# Antibody side chains at the surface of a nuclear transport factor 2 family protein

The starting design is an antibody Fv modelled against a nuclear transport factor 2 family protein from Cytophagales. Its heavy chain sits over a target loop and a neighbouring helix, while its light chain lies across adjoining strands. Every structure here is computed, and each effect on binding is judged from how a prediction model rates the interface, not measured.

Target: MENKSKRDEIIEVVNKLFIYTDTRQWSRLQDEVFTPIVQFDRGQEGTVDLSGADIARLWNEGFRDLGAIHHQAGNYLVSFGHESIEADVFCYAVAYHFTKSDPVEKLREFVGQYNLHVVLTDQGWRIDSFKYTLTYRSPDATTL

Starting design: VH: EVQLQESGPSLVKPSQTLSLTCSVTGDSVTRNPWSWIRKFPGNKLEYMGYIDDDGDTYYHPSLKSRISITRDTSKNQHYLQLSSVTTEDTATYYCANFGLTYWGEGTLVTVSA VL: DIVLTQSPATLSVTPGDSVSLSCRASQSVRFYLHWYQQKSHESPRLLIKYAKVLESGIPSRFSGSGSGTDFTLSINSVETEDFGMYFCQQNYRGKVTFGGGTKLEIK

This is the structural model for those sequences.
């Protein structure tokens, strides 16, 4: 029998974050990805604690006018705490946002990185802290 | 539904080792750590430690030299041993899941000469 | 260790009263603060998780608030089944501690 390592399980949760967002499976984000409360780090705007339901609602509204959404993540670094029941996760991600029903297809590309914190729960690993840092956005024009 | 049940002796003499078993049934739990907690006379609760499914343990620092938590995954059981007990170890002992949402019924262990 | 101080130690009330129980942490535990009820001869029962999230099956008269170091459990219109001990518990960074408890008793 092959066992998944703690690292593999954590990376799978991060992959579920992106996959469930791309496929708009908001209830699965709440149930399988997030703790009941998540710290959302907004950079200069500071941090806020939101429920998984609040995050799902906000993202549903923010993505409402887009067609396809795709995140491609990689370059994972997983750093465990002393008791190996929590960890920090770093990854790169590229996000593609496609225009919904446009006679000329328009693509927006977002390149950045995620700093996540995960904790072990009775149902497995869950994200309790979320920070995205944008490095590059294309196209730079705002005519999209 | 997950159910937990503690078992073991209710009376232990000072300097002996307290040994308890937690039996888990109604399996919906896969990879969570399992916890031991005790409640002293006077309603003080103390988290004693946990063991995860990799066999890794955490122990409360005040108990570190005297505590051992082990498990037998084939029997769905985990075990608490506390050595060199004194009357101050008299308490109701509980096993629980890691999130402390499912608790056993608790077992009173009295340490008395 | 993070010390959780609960107050008052005992709270005597009449059914129908609304009450608030306090839990103060010696250092920030963010939202990793949980509330339990324990009645005589029973095991602890989770009421509120993550400071303010009501556990499934718990009556809506229970609510939680606070973050960081100061937390409150509120019971709106206490019922006879609510009398017993109430404990706060924190697990910030995996280190579990409990408060000393508040006894809610009929008066």
């Amino acid at each position: 029998m092959e066992n998944k390592s703690k690292r593999d399980e954590i990376i799978e949760v991060v992959n579920k974050l992106f996959i469930y967002t791309d496929t708009r499976q908001w209830s699965r984000l709440q149930d399988e990805v997030f703790t009941p409360i998540v710290q959302f780090d907004r950079g200069q705007e500071g941090t806020v604690d939101l429920s998984g339901a609040d995050i799902a609602r906000l993202w549903n509204e923010g993505f409402r006018d887009l067609g396809a959404i795709h995140h491609q993540a990689g370059n994972y670094l997983v750093s465990f705490g002393h008791e190996s029941i929590e960890a920090d996760v770093f990854c790169y991600a590229v996000a593609y946002h496609f225009t919904k029903s446009d006679p000329v297809e328009k693509l927006r590309e977002f390149v950045g990185q995620y700093n996540l914190h995960v904790v072990l729960t009775d149902q497995g690993w869950r994200i309790d802290s979320f920070k995205y840092t944008l490095t590059y956005r294309s196209p730079d024009a705002t005519t999209l | 539904e997950v159910q937990l049940q503690e078992s073991g002796p209710s009376l232990v003499k000072p300097s002996q080792t307290l040994s308890l078993t937690c039996s888990v049934t109604g399996d919906s739990v896969t990879r969570n750590p399992w916890s031991w907690i005790r409640k002293f006379p006077g309603n003080k609760l103390e988290y004693m430690g946990y063991i995860d499914d990799d066999g890794d343990t955490y122990y409360h620092p005040s108990l570190k030299s005297r505590i051992s938590i082990t498990r037998d995954t084939s029997k769905n059981q985990h075990y608490l041993q506390l050595s060199s007990v004194t009357t101050e170890d008299t308490a109701t002992y509980y096993c629980a899941n890691f999130g402390l949402t499912y608790w056993g019924e608790g077992t009173l262990v009295t340490v008395s000469a | 260790d993070i010390v959780l101080t609960q107050s008052p130690a005992t709270l005597s009330v009449t059914p129908g009263d609304s009450v608030s129980l306090s839990c103060r942490a010696s250092q920030s535990v963010r939202f990793y603060l949980h509330w339990y009820q324990q009645k005589s001869h029973e095991s602890p029962r989770l009421l509120i998780k993550y400071a303010k999230v009501l556990e499934s099956g718990i009556p809506s008269r229970f609510s939680g608030s606070g973050s960081g170091t100061d937390f409150t459990l509120s019971i709106n219109s206490v019922e006879t089944e609510d009398f017993g001990m109430y404990f706060c518990q924190q697990n910030y960074r995996g280190k579990v501690t409990f408060g000393g408890g508040t006894k809610l008793e009929i008066k």

Numbering runs sequentially along each chain. Antibody residues are labelled heavy or light, and all others belong to the target.

Heavy Asn32, Asn97 and the backbone of heavy Gly99 hydrogen-bond to Asp122 in the loop. On the helix, heavy Arg31 pairs with Glu9 and heavy Asp52 with Lys6. Heavy Pro33 rests against Leu120, and heavy Tyr50 and Phe98 against Ile85. Light Phe31, Tyr50, Lys52 and Val53 gather around Ile37, while light Tyr32 hydrogen-bonds to Asp128 and light Arg93 pairs with Glu86.

Each mutant is built on, and compared with, the working design, meaning the best so far.

## 1. Heavy Phe98Tyr

Heavy Phe98Tyr, in CDR-H3, scores level with the starting design, which is retained. The ring still lies against Ile85, and the residue gains a hydrogen bond to Asp122 through its backbone, not its new hydroxyl. Elsewhere, the salt bridge from heavy Arg31 to Glu9 is lost, possibly offsetting that gain.

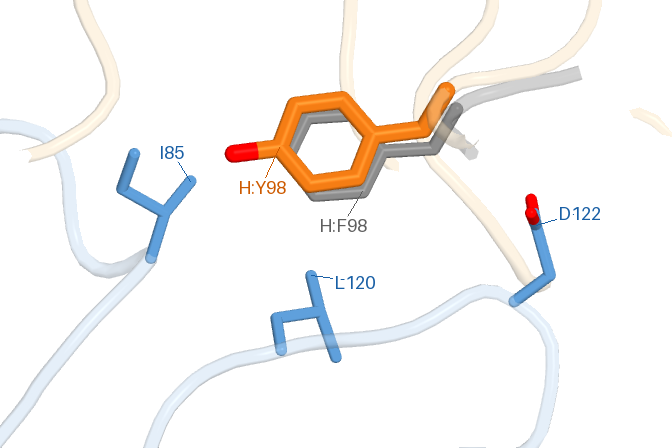
Heavy Phe98Tyr is shown with Ile85, Leu120 and Asp122, the old side chain in gray, the new in orange and target residues in blue. Dashes in these pictures mark polar contacts in a single prediction; the text follows the consensus of the predictions, so the two can differ.

## 2. Heavy Tyr58Phe and light Lys95Asp

With heavy Tyr58Phe and light Lys95Asp, the mutant scores much as before, and neither substitution is kept. The CDR-H2 ring meets Glu83 with or without its hydroxyl. Light position 95, in CDR-L3, makes no lasting contact as lysine or aspartate, which may explain why reversing its charge matters little. Heavy Arg31 again parts from Glu9.

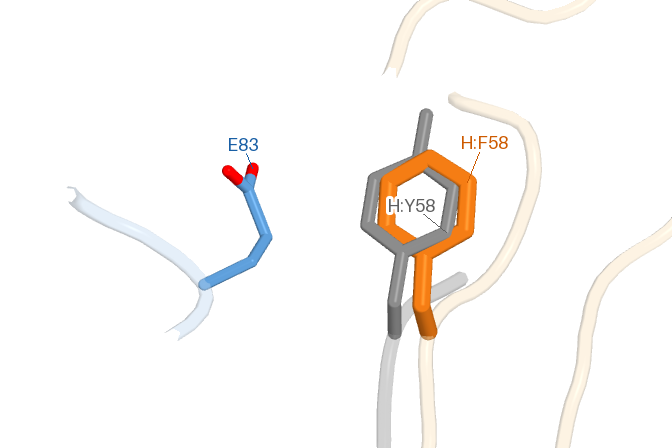
Heavy Tyr58Phe is shown beside Glu83.

## 3. Heavy Tyr50Lys and light Tyr32Thr

Heavy Tyr50Lys with light Tyr32Thr scores below the working design and is dropped. The lysine in CDR-H2 still reaches Ile85, but offers that hydrophobic residue a flexible, charged chain in place of a ring. In CDR-L1, the shorter threonine loses the tyrosine's packing and hydrogen bond with Asp128. Either change could be responsible.

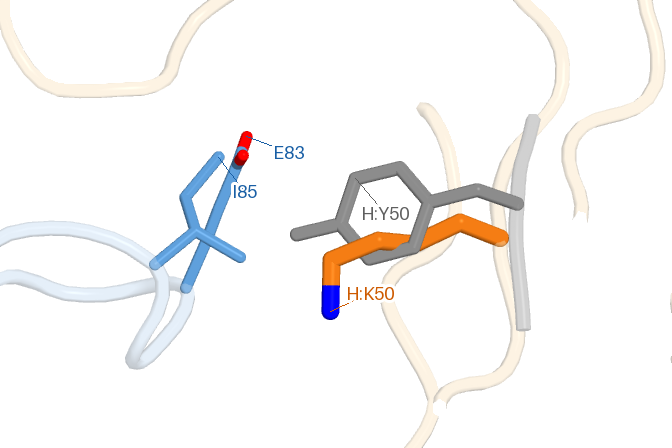
Heavy Tyr50Lys is shown with Glu83 and Ile85.

## 4. Heavy Asn32Ile and Tyr50Gly

The mutant carrying heavy Asn32Ile and Tyr50Gly scores on a par with the working design, which stays. Isoleucine in CDR-H1 touches Asp122 but cannot supply the asparagine's side-chain hydrogen bonds, and glycine leaves Ile85. Heavy Arg31 loses Glu9, which the like-charged heavy Asp54 now approaches. New packing may compensate, as heavy Tyr58 meets Ile85 and heavy Phe98 meets Thr121.

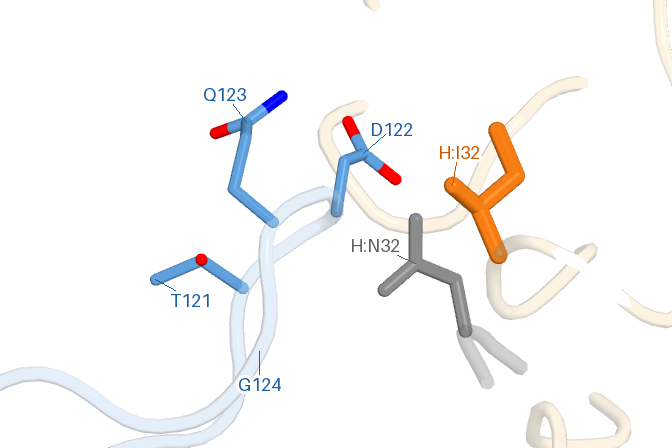
Heavy Asn32Ile is shown against the loop from Thr121 to Gly124.

## 5. Heavy Asn32Trp

Heavy Asn32Trp scores neither clearly above nor below the working design and is set aside. The indole spreads over Asp122 and Gln123, replacing hydrogen bonds with broader packing. As with isoleucine, the result suggests that this position need not hydrogen-bond to the loop.

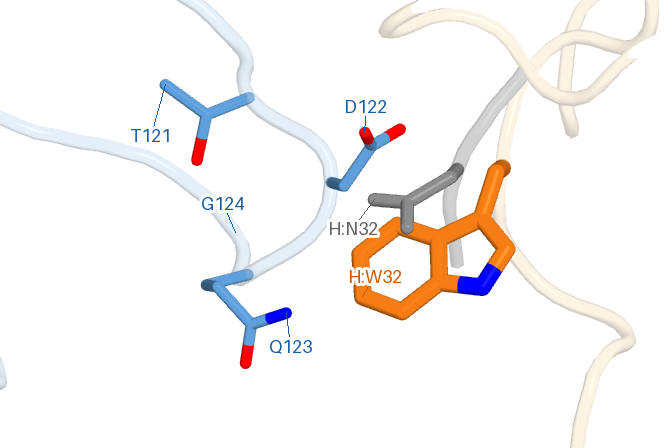
Heavy Asn32Trp is shown with Thr121, Asp122, Gln123 and Gly124.

## 6. Heavy Asp52Thr and Phe98Tyr

Together, heavy Asp52Thr and Phe98Tyr score above the working design, and both are carried forward. Threonine in CDR-H2 gives up the salt bridge to Lys6 and only grazes Ile85. Heavy Tyr98 again bonds to Asp122 through its backbone, though its contact with Ile85 lapses. Since the tyrosine alone is neutral, the gain seems to need the threonine, by itself or in combination. The contacts do not explain why.

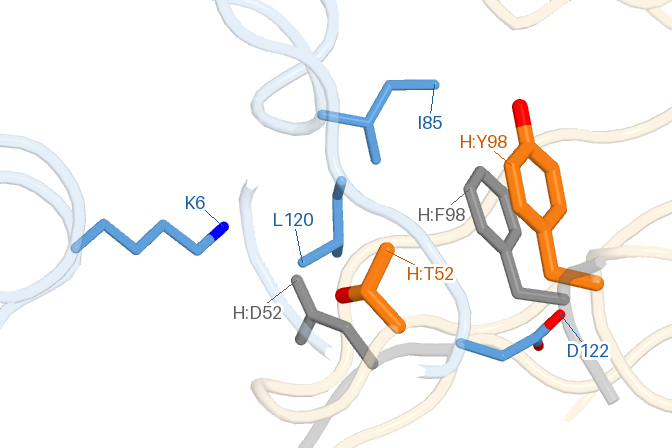
Heavy Phe98Tyr and Asp52Thr are shown with Lys6, Ile85, Leu120 and Asp122.

## 7. Heavy Arg31Asn and Tyr50Val

Heavy Arg31Asn with Tyr50Val scores below the new working design, so both are discarded. The short, neutral asparagine in CDR-H1 loses the salt bridge to Glu9 and just brushes Asp122. Valine loses Ile85, although heavy Tyr58 takes up contacts there and with Glu83. Each loss has been tolerated in earlier mutants, so neither clearly explains the decline.

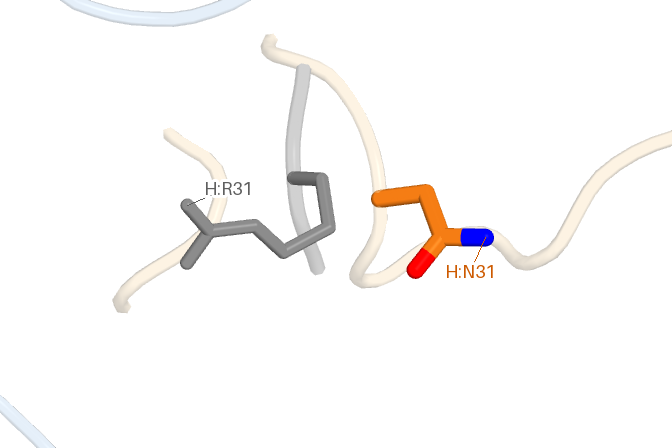
Heavy Arg31Asn is shown with the old binder laid onto the new pose and no target residue near enough to draw.

## 8. Light Lys95Arg

Light Lys95Arg scores above the working design and is adopted. Where lysine only skims Glu83, arginine forms a salt bridge with it and leans against His82. Its longer reach and broad guanidinium group probably suit this acidic loop better, even though the charge is unchanged.

Heavy Tyr50 also gains packing and a hydrogen bond with Glu83, and heavy Asp53 pairs with Lys6. At Asp122, the packing of heavy Asn97 and the backbone bond of heavy Tyr98 are lost.

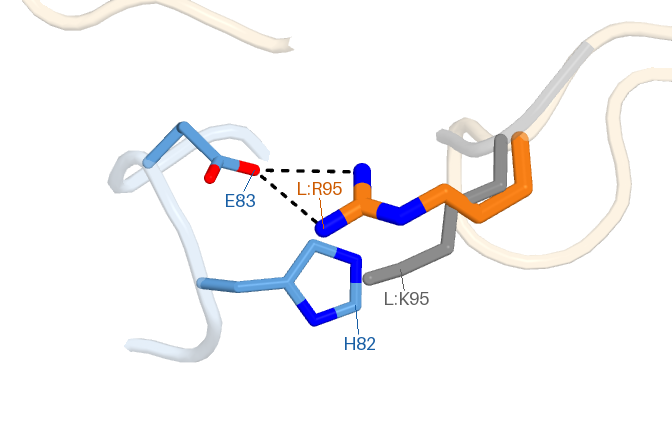
Light Lys95Arg is shown with His82 and Glu83.

## 9. Heavy Asp54Tyr and light Arg95Val

Combining heavy Asp54Tyr with light Arg95Val gives a mutant that scores below the working design and goes no further. The CDR-H2 tyrosine lies against Lys6, Glu9 and Leu120 and hydrogen-bonds to Glu9 and Trp125, while heavy Asp56 takes over its predecessor's salt bridge to Lys6. Valine, however, gives up His82 and the salt bridge to Glu83, and heavy Tyr50 also leaves Glu83. Given the arginine's benefit on its own, its removal is a likely cost, though the tyrosine's effect remains unknown.

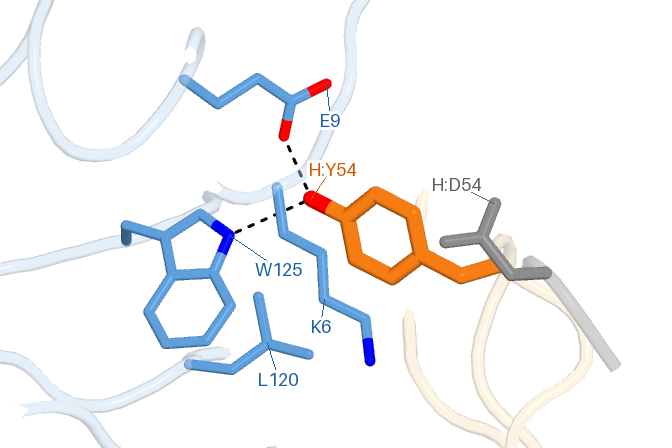
Heavy Asp54Tyr is shown with Lys6, Glu9, Leu120 and Trp125, the old binder laid onto the new pose.

## 10. Heavy Asp53Phe and Asp54Asn

Heavy Asp53Phe with Asp54Asn scores far below the working design, which stands. Both aspartates form salt bridges with Lys6, whereas phenylalanine finds no stable partner and asparagine only grazes the lysine. Heavy Tyr50 and Asp56 also lose their packing against Glu83. No other acid takes over at Lys6, so weakened charge complementarity is a plausible cause.

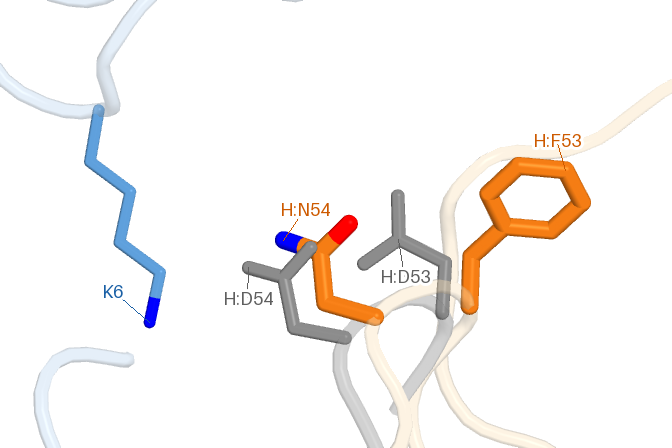
Heavy Asp53Phe and Asp54Asn are shown near Lys6, the old binder laid onto the new pose.

## 11. Heavy Tyr50Ser and Gly99Ala

This mutant, heavy Tyr50Ser with Gly99Ala, scores far below the working design and is not kept. Serine has a hydroxyl but lacks the tyrosine's reach, and contact with Glu83 and Ile85 disappears. Alanine preserves the backbone bond to Asp122, although its methyl group could strain CDR-H3.

Glycine at heavy position 50 is tolerated in the fourth mutant, before that tyrosine engages Glu83. The ring may matter more now, or the alanine may carry much of the cost.

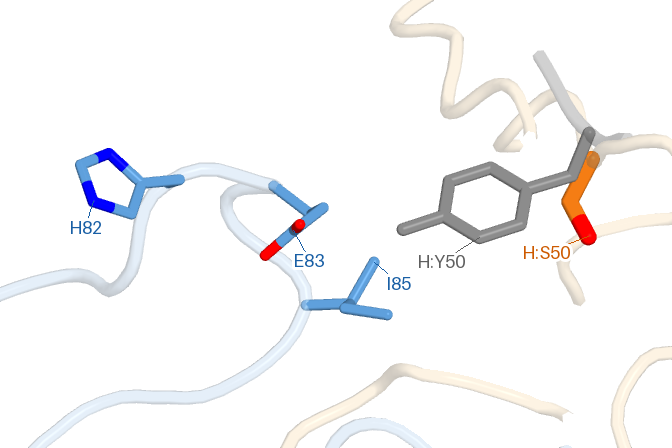
Heavy Tyr50Ser is shown with His82, Glu83 and Ile85.

## 12. Heavy Arg31His and Asp56Glu

Heavy Arg31His with Asp56Glu scores about even with the working design, which remains unchanged. Histidine loses the salt bridge to Glu9 and makes only glancing contact with Leu120 and Thr121. Glutamate in CDR-H2 keeps the aspartate's charge and its packing against Glu83. Once again, the Glu9 pairing appears dispensable.

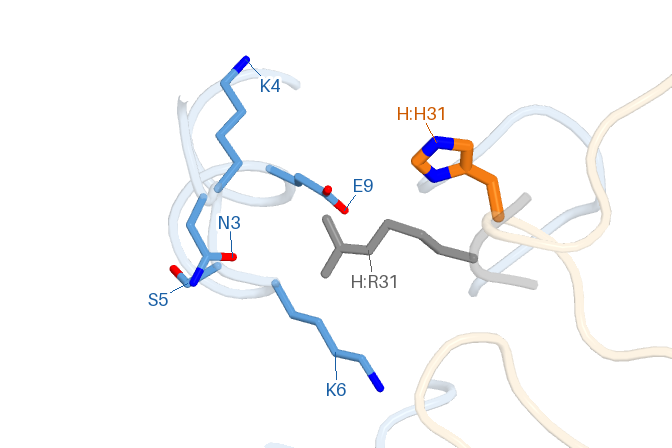
Heavy Arg31His is shown with Asn3, Lys4, Ser5, Lys6 and Glu9.

## 13. Heavy Pro33Ile and Thr101Ala

With heavy Pro33Ile and Thr101Ala, the mutant scores above the working design and replaces it. Isoleucine keeps the proline's hydrophobic contact with Leu120, while alanine in CDR-H3 gives up a hydrogen bond to Asp122. Heavy Arg31 now settles against Asp122 and Gln123, adding a backbone-to-backbone hydrogen bond with Asp122. Heavy Asn32 loses its bond to that backbone, and heavy Tyr50 leaves Glu83.

Removing proline's constraint may let CDR-H1 fit the target loop more closely, but neither substitution is tested alone.

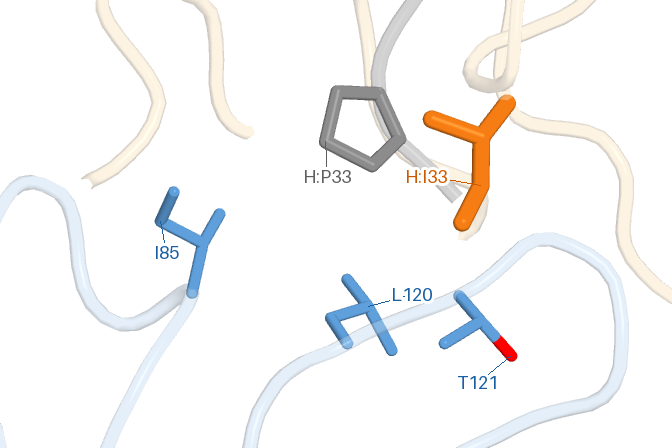
Heavy Pro33Ile is shown with Ile85, Leu120 and Thr121.

## 14. Heavy Thr57Ile and light Phe31Leu

Heavy Thr57Ile with light Phe31Leu scores below the working design, and neither is retained. Isoleucine in CDR-H2 adds only a faint contact with Glu83 where threonine has none. Leucine in CDR-L1 keeps Ile37 and Asp49 but loses Val38, and light Arg30 loses its hydrogen bond to the Asp128 backbone. A flat ring may cover these strands better, although the isoleucine could share the cost.

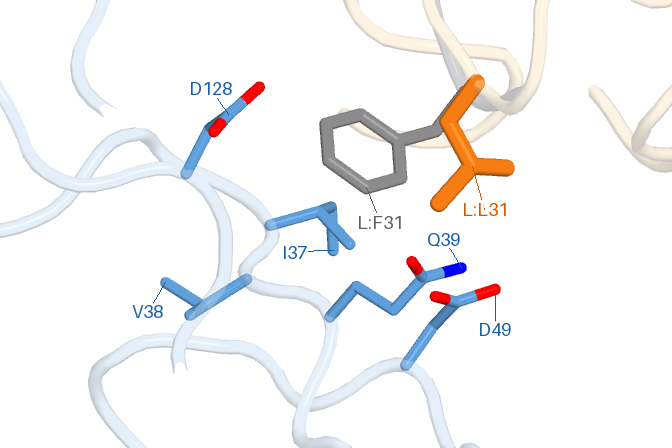
Light Phe31Leu is shown with Ile37, Val38, Gln39, Asp49 and Asp128.

## What the target favors

The best design is the thirteenth mutant, carrying heavy Pro33Ile, Asp52Thr, Phe98Tyr and Thr101Ala with light Lys95Arg. It scores far above the start, and its interface is predicted with confidence.

Final design: VH: EVQLQESGPSLVKPSQTLSLTCSVTGDSVTRNIWSWIRKFPGNKLEYMGYITDDGDTYYHPSLKSRISITRDTSKNQHYLQLSSVTTEDTATYYCANYGLAYWGEGTLVTVSA VL: DIVLTQSPATLSVTPGDSVSLSCRASQSVRFYLHWYQQKSHESPRLLIKYAKVLESGIPSRFSGSGSGTDFTLSINSVETEDFGMYFCQQNYRGRVTFGGGTKLEIK

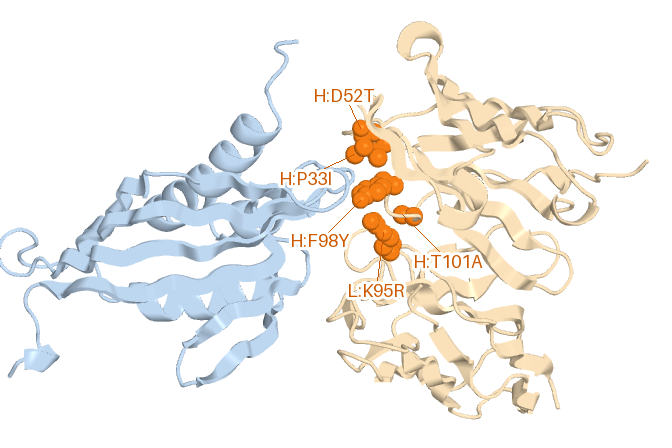
The whole final complex is shown with the target in pale blue, the binder in pale orange and side chains that differ from the start as orange spheres.

The predictions favor close backbone contact with Asp122, supplied by heavy Arg31, Tyr98 and Gly99 and supported by a hydrogen bond from heavy Asn97. Beside them, hydrophobic heavy Ile33 covers Leu120. Aromatic light Phe31 and Tyr50 cover the region around Ile37, and light Tyr32 bonds to Asp128.

They also favor matched charges. Light Arg95 pairs with Glu83, the only gain traced to a lone substitution, while light Arg93 meets Glu86 and light Arg30 meets Asp128. Lys6 takes acidic partners in CDR-H2, finally heavy Asp54 and Asp56, leaving heavy position 52 free to be threonine. Heavy position 32 and the Glu9 salt bridge appear more forgiving.

The changes to avoid, by these predictions, are removing heavy Asp53 and Asp54 together and replacing light Arg95 with a short, neutral residue. Shrinking light Phe31 or Tyr32, or altering heavy Tyr50 or Gly99, also looks risky, though each warning rests on paired substitutions.